# Nanobody mutations against a Bacteroides ECF sigma factor

The target is an RNA polymerase sigma-70 factor of the ECF subfamily from Bacteroides, and the sequence may cover only one domain of it. The site lies on helices that present aromatic, basic and acidic side chains. The binder is a 125-residue nanobody (VHH).

Target sequence: MLPDDYYLVKQMQEHDSQLAFTHLYKKYGRAVYVLCYHYLYSAELAEDALQDIFFKIWDKRHTKDKNTPFRNFLFTIAKNHLLNILKSQHYHENVEDYVNHVIDDSSSDKEIKILKEKRLDDVQQAIRELSPQKRRVVEMKLYHNSTNQEVADKLAISVNTVKSLYTSALHDLRRILALLLFLI

Starting nanobody: EVQLVESGGGLVQPGGSLRLSCAASGFSFMLSTMSWVRQAPGKGLEWVATIDIDGSEKYYVDSVKGRFTISRDNAKKSLYLQMNSLRAEDTAVYYCARLRPPVPDPADLLGIRHRGQGTLVTVSS

All structures and outcomes here are computed predictions, unchecked by experiment. Numbering is sequential along each chain and follows no antibody scheme.

In the starting model, Met30 and Leu31 of the binder's CDR1 loop rest on target Phe21. In CDR2, Ile53 lies against the same helical stretch, while Asp52 and Asp54 form salt bridges with target Lys26. In CDR3, Arg100 and Arg113 both pair with target Glu47, and Pro101 and Pro102 add packing. Each design is built from the best one so far, the incumbent, and compared with it. All mutations are in the binder.

## Leu31→Trp

Under Leu31→Trp, the interface is predicted to become weaker. In the incumbent, this CDR1 leucine sits against target Phe21 and Tyr25. The mutant has no reliable pose, so its contacts cannot be read. The much larger indole may simply not fit beside those two rings.

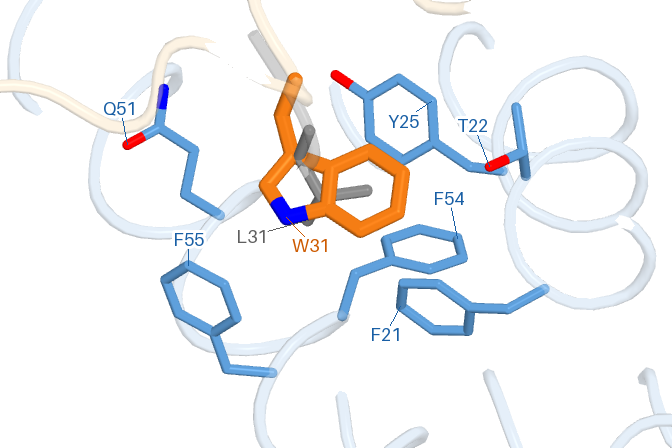
Leu31→Trp near target Phe21, Tyr25 and Phe54, with the old side chain in gray, the new one in orange and target residues in blue. Here and below, any dashes link polar atoms that lie close in one sampled model; the text counts only contacts that most of the models share.

## Pro102→Val and Arg113→Glu

Our calculations indicate that Pro102→Val with Arg113→Glu disfavors complex formation. The proline contacts target Arg30 and Tyr33, and the arginine forms salt bridges with target Glu47 and Asp48. The mutant cannot be placed with confidence. Charge reversal beside two carboxylates is a plausible cause, though the valine may also contribute.

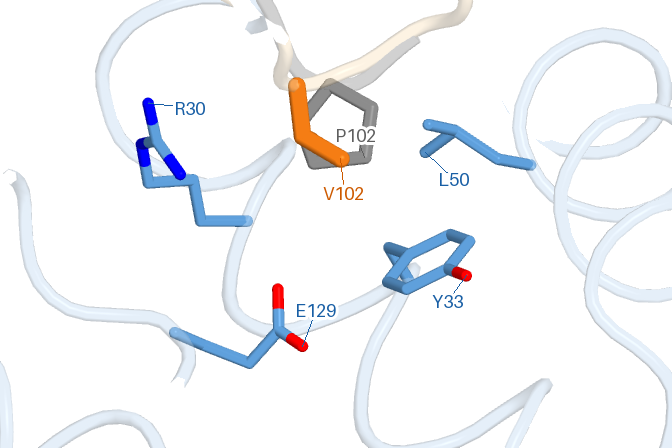
Pro102→Val, with the variant overlaid on the earlier design's pose, near target Arg30, Tyr33 and Leu50.

## Ser28→Asn and Arg113→Tyr

The predicted effect of Ser28→Asn with Arg113→Tyr on binding is negative. Ser28, in CDR1, only grazes target Gln51, whereas Arg113 holds salt bridges that an uncharged tyrosine cannot make. The pose is again uncertain. Both designs lacking Arg113 lose ground, which suggests that its charge matters, although neither changes it alone.

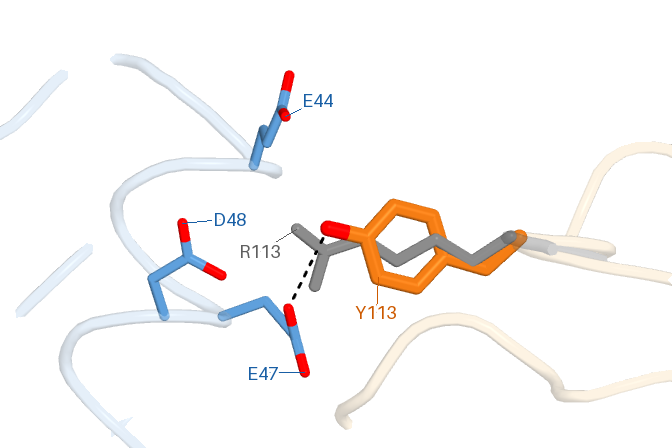
Arg113→Tyr beside target Glu44, Glu47 and Asp48.

## Pro101→Arg

Mutation: Pro101→Arg | predicted binding: weakened relative to the incumbent.

This CDR3 proline lies against target Glu47 and Gln51. An arginine might seem suited to the nearby acid, but no dependable pose emerges. The compact ring may be needed to fit here or to restrain the loop's backbone. The starting design remains the incumbent.

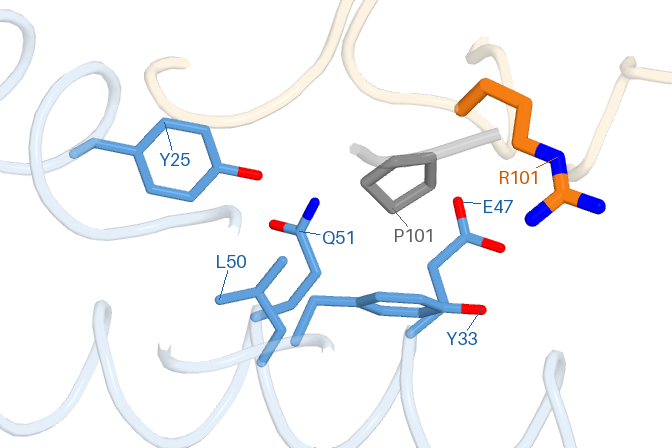
Pro101→Arg among target Tyr33, Glu47, Leu50 and Gln51.

## Val103→Gln

With Val103→Gln, the modelled interface becomes stronger. The valine sits at the edge of the CDR3 contact and brushes target Arg30, while the glutamine lightly touches both Arg30 and Lys26. A longer, polar side chain may suit this basic rim, but such faint contacts do not really explain the gain. Gln103 is carried forward.

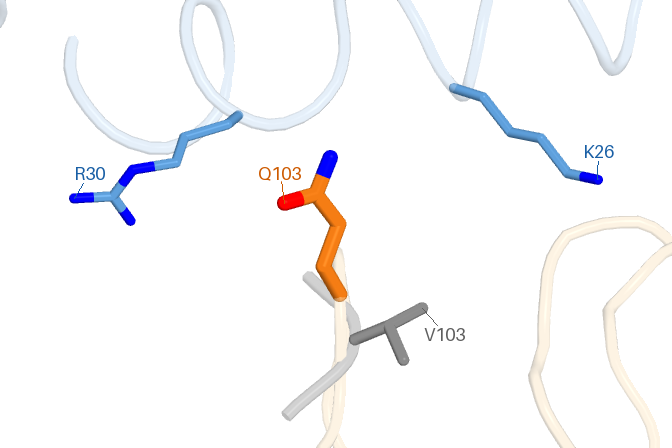
Val103→Gln beside target Lys26 and Arg30.

## Ser28→Phe and Pro102→Phe

The calculations indicate that Ser28→Phe with Pro102→Phe favors complex formation. In the incumbent, Ser28 rests on target Gln51. Phe28 reaches target Phe21, Phe55 and Trp58 and has a backbone hydrogen bond with Gln51. In CDR3, Phe102 keeps the proline's contacts with target Gly29, Arg30, Tyr33 and Leu50 and adds Tyr25. Binder Leu31 also gains a contact with target Phe54.

Both new rings meet aromatic surface, so greater hydrophobic burial is a likely reason, although this design cannot divide the credit between them. Both phenylalanines join Gln103 in the new incumbent.

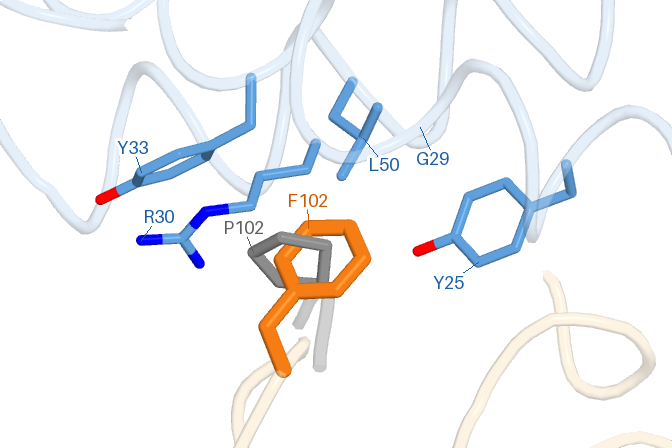
Pro102→Phe among target Tyr25, Gly29, Arg30, Tyr33 and Leu50.

## Phe28→Ile and Met30→Phe

The computed effect of Phe28→Ile with Met30→Phe on binding is negative. Ile28 keeps the backbone hydrogen bond and touches target Gln51 and Phe55, but loses Phe21 and Trp58. Met30 spans target Gln18, Phe21 and Trp58, whereas Phe30 meets only Phe21. Binder Leu31 also loses target Phe54. Poorer coverage of the aromatic cluster probably accounts for the result, and either mutation could contribute.

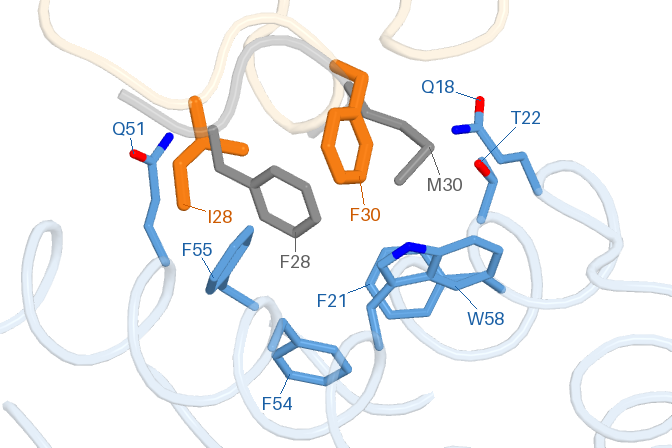
Phe28→Ile and Met30→Phe near target Gln18, Phe21, Phe55 and Trp58.

## Phe28→Leu and Ile53→Val

Mutations: Phe28→Leu and Ile53→Val | predicted binding: weakened relative to the incumbent.

Leu28 lies on target Gln51 and Phe55, without the ring's reach to Phe21 and Trp58 or the backbone hydrogen bond. In CDR2, Val53 keeps target Thr22 and Lys26 but loses Tyr25. Both replacements are hydrophobic, which suggests that size and shape also matter at one or both positions.

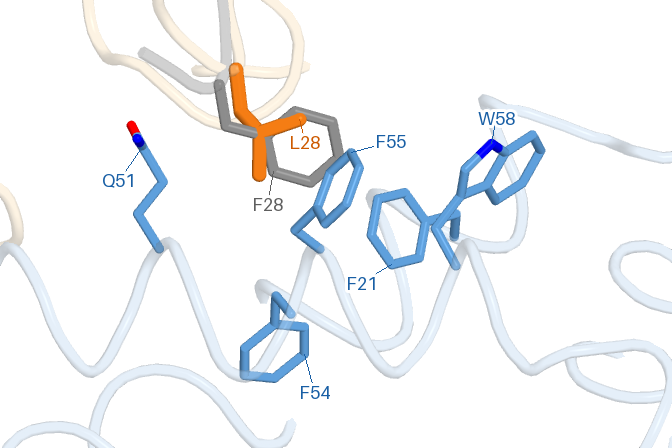
Phe28→Leu near target Phe21, Gln51, Phe55 and Trp58.

## Ile53→Leu

Under Ile53→Leu, the interface is expected to be about as strong as before. Leucine touches the same target residues as isoleucine: Thr22, Tyr25 and Lys26. This surface seems to accept either branching pattern in a side chain of that size. The incumbent keeps Ile53.

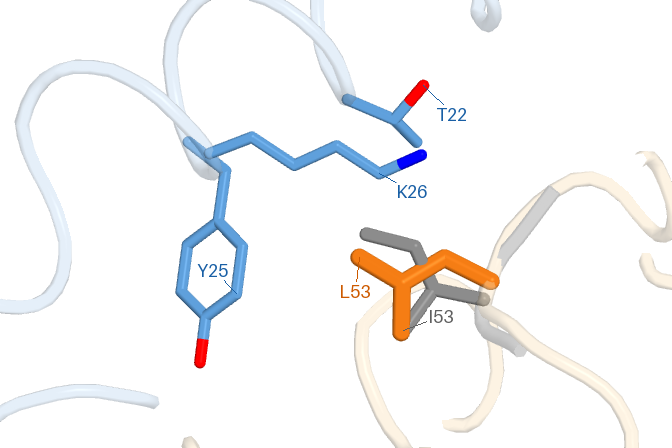
Ile53→Leu beside target Thr22, Tyr25 and Lys26.

## Arg100→Asn

Our calculations indicate that Arg100→Asn disfavors the complex. In the incumbent, this CDR3 arginine lies along target Glu47 and forms salt bridges with both Glu44 and Glu47. Asparagine makes no lasting contact. It is shorter and uncharged, so the lost pairing with the acidic patch is the likely cost.

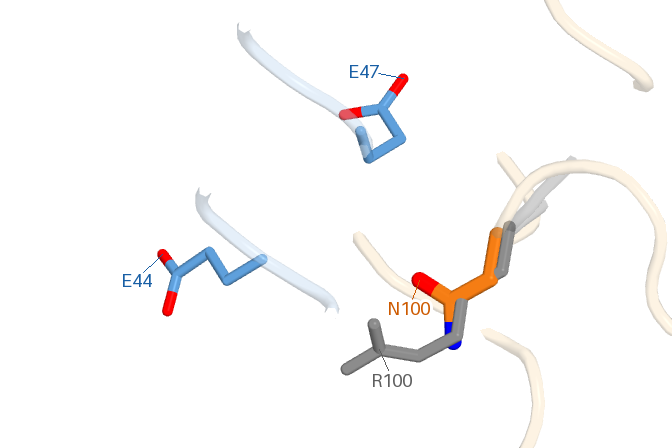
Arg100→Asn beside target Glu44 and Glu47.

## Phe28→Glu and Ile53→Leu

Together, Phe28→Glu and Ile53→Leu have a negative effect on predicted binding. Glu28 retains the backbone hydrogen bond and touches target Gln51 and Phe55, but gives up Phe21 and Trp58. Leu53 holds target Thr22 and Tyr25 without Lys26, and binder Leu31 loses target Phe54. Since Ile53→Leu alone is about neutral, the glutamate is the likelier cause, as a carboxylate is a poor partner for aromatic faces.

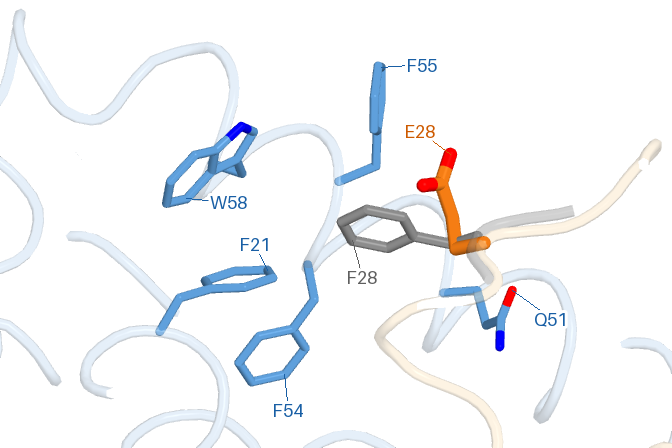
Phe28→Glu near target Phe21, Gln51, Phe54, Phe55 and Trp58.

## Ser32→Leu

Mutation: Ser32→Leu | predicted binding: essentially unchanged relative to the incumbent.

Serine and leucine each make only glancing contact with target Gln51 from this CDR1 position. The added hydrophobic bulk apparently finds nothing to cover, and Ser32 stays.

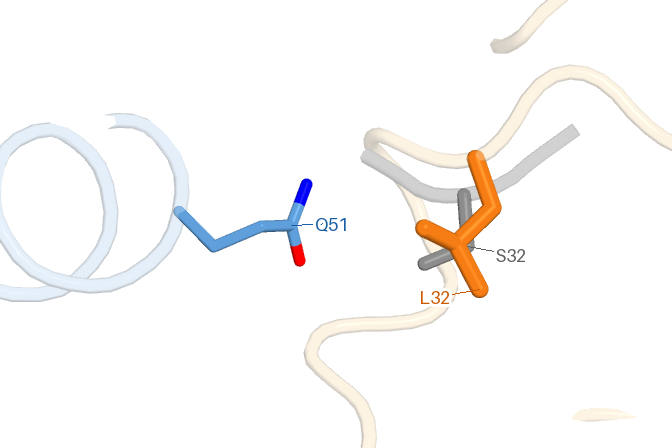
Ser32→Leu beside target Gln51.

## Phe28→Asn and Met30→Ile

Under Phe28→Asn with Met30→Ile, the predicted interface becomes weaker. Asn28 touches only target Gln51, losing the aromatic contacts and the backbone hydrogen bond. Ile30 keeps target Phe21 but no longer reaches Gln18 or Trp58. The two effects cannot be separated, but the result again suggests that CDR1 needs to cover the aromatic cluster.

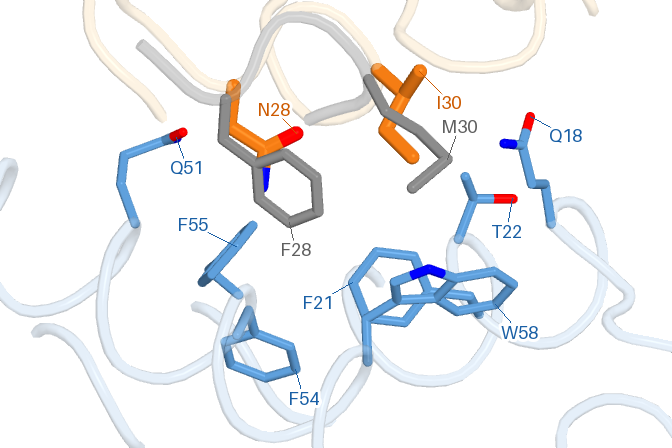
Phe28→Asn and Met30→Ile near target Gln18, Phe21, Gln51, Phe55 and Trp58.

## Ile53→Leu and Gly111→Ala

By our calculations, Ile53→Leu with Gly111→Ala is roughly neutral toward complex formation. Leu53 stays on target Thr22 and Tyr25 and loses Lys26 at no evident cost. Position 111 in CDR3 has no persistent target contact as either glycine or alanine, so the extra methyl probably lies outside the interface. Neither mutation is kept.

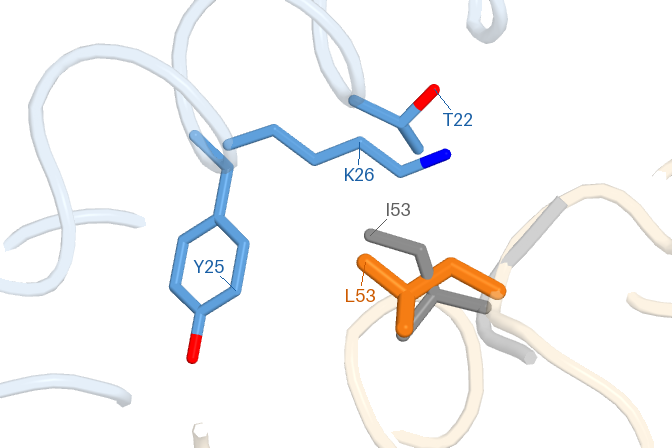
Ile53→Leu with target Thr22, Tyr25 and Lys26.

## Asp54→Val

The modelled effect of Asp54→Val on binding is about neutral. The aspartate touches target Leu19 and forms a salt bridge with Lys26, while the valine rests on Thr22 instead. The new packing may offset the loss, or binder Asp52 may be partner enough for the lysine. The incumbent stands.

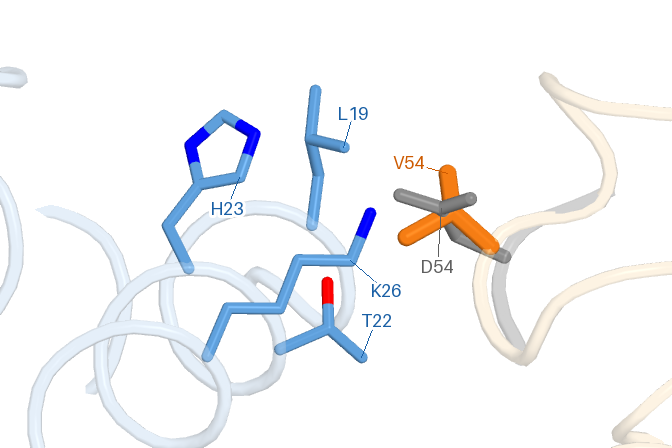
Asp54→Val near target Leu19, Thr22, His23 and Lys26.

## Asp52→Ser

Mutation: Asp52→Ser | predicted binding: essentially unchanged relative to the incumbent.

The salt bridge from this position to target Lys26 disappears, and serine makes no stable contact in its place. Salt bridges can be worth little once the cost of shedding water is paid, and binder Asp54 remains available to the lysine. Either could explain the tolerance. Asp52 stays.

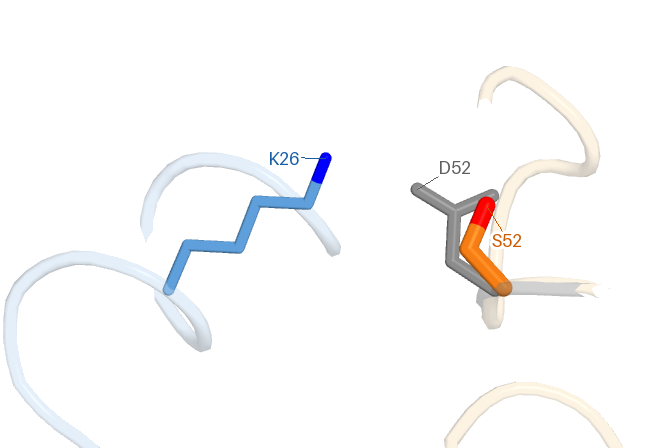
Asp52→Ser beside target Lys26.

## Arg100→Thr

With Arg100→Thr, the interface is predicted to weaken. Threonine only skims target Glu47, and the salt bridges to Glu44 and Glu47 are gone. As with asparagine, a short, neutral side chain seems unable to replace arginine's reach and charge. The incumbent keeps Arg100.

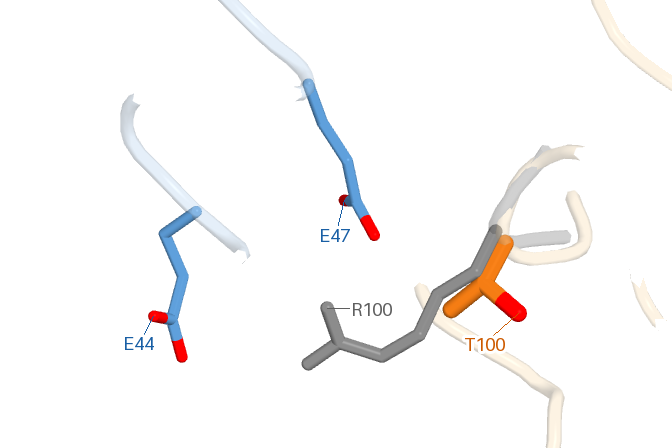
Arg100→Thr beside target Glu44 and Glu47.

## The design with Ser28→Phe, Pro102→Phe and Val103→Gln

The best design overall carries Ser28→Phe, Pro102→Phe and Val103→Gln. It ranks far above the start in predicted binding, and its interface is modelled with moderate confidence.

Final nanobody: EVQLVESGGGLVQPGGSLRLSCAASGFFFMLSTMSWVRQAPGKGLEWVATIDIDGSEKYYVDSVKGRFTISRDNAKKSLYLQMNSLRAEDTAVYYCARLRPFQPDPADLLGIRHRGQGTLVTVSS

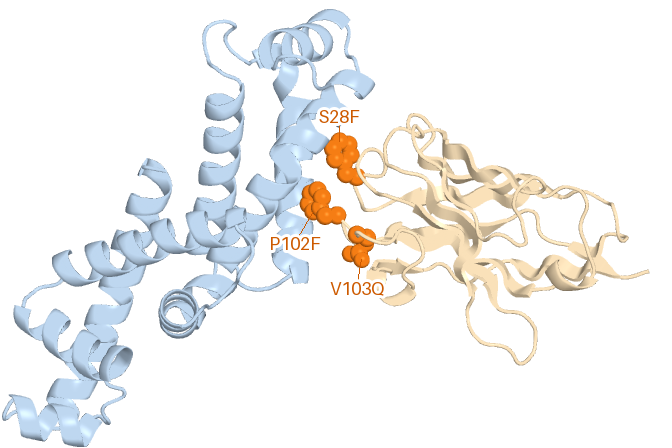
The whole final complex, with the target in pale blue, the binder in pale orange and the side chains that differ from the start as orange spheres.

## What this target wants from a binder

The predictions favor broad hydrophobic coverage of the target's aromatic residues. In CDR1, that means phenylalanine at 28 against target Phe21, Phe55 and Trp58, with flexible Met30 and medium-sized Leu31 alongside. Every design that trades Phe28 for an aliphatic, polar or acidic residue fares worse, although each carries a second mutation. In CDR3, the favored arrangement is compact Pro101 followed by Phe102, whose ring reaches target Tyr25 and Tyr33 but whose benefit is seen only together with Phe28. Glutamine is preferred to valine at 103, for reasons the contacts leave unclear.

The predictions also favor long, positively charged side chains facing target Glu44, Glu47 and Asp48. The evidence is direct for binder Arg100 and comes from paired mutations for Arg113. CDR2 is more tolerant: position 53 accepts isoleucine or leucine, and either Asp52 or Asp54 can be replaced, though losing both is untested. Extra bulk at binder positions 32 and 111 brings no evident gain.

The changes to avoid, on these predictions, are tryptophan at 31, arginine at 101, loss of positive charge at 100 or 113, and CDR1 substitutions that uncover the target's aromatic cluster.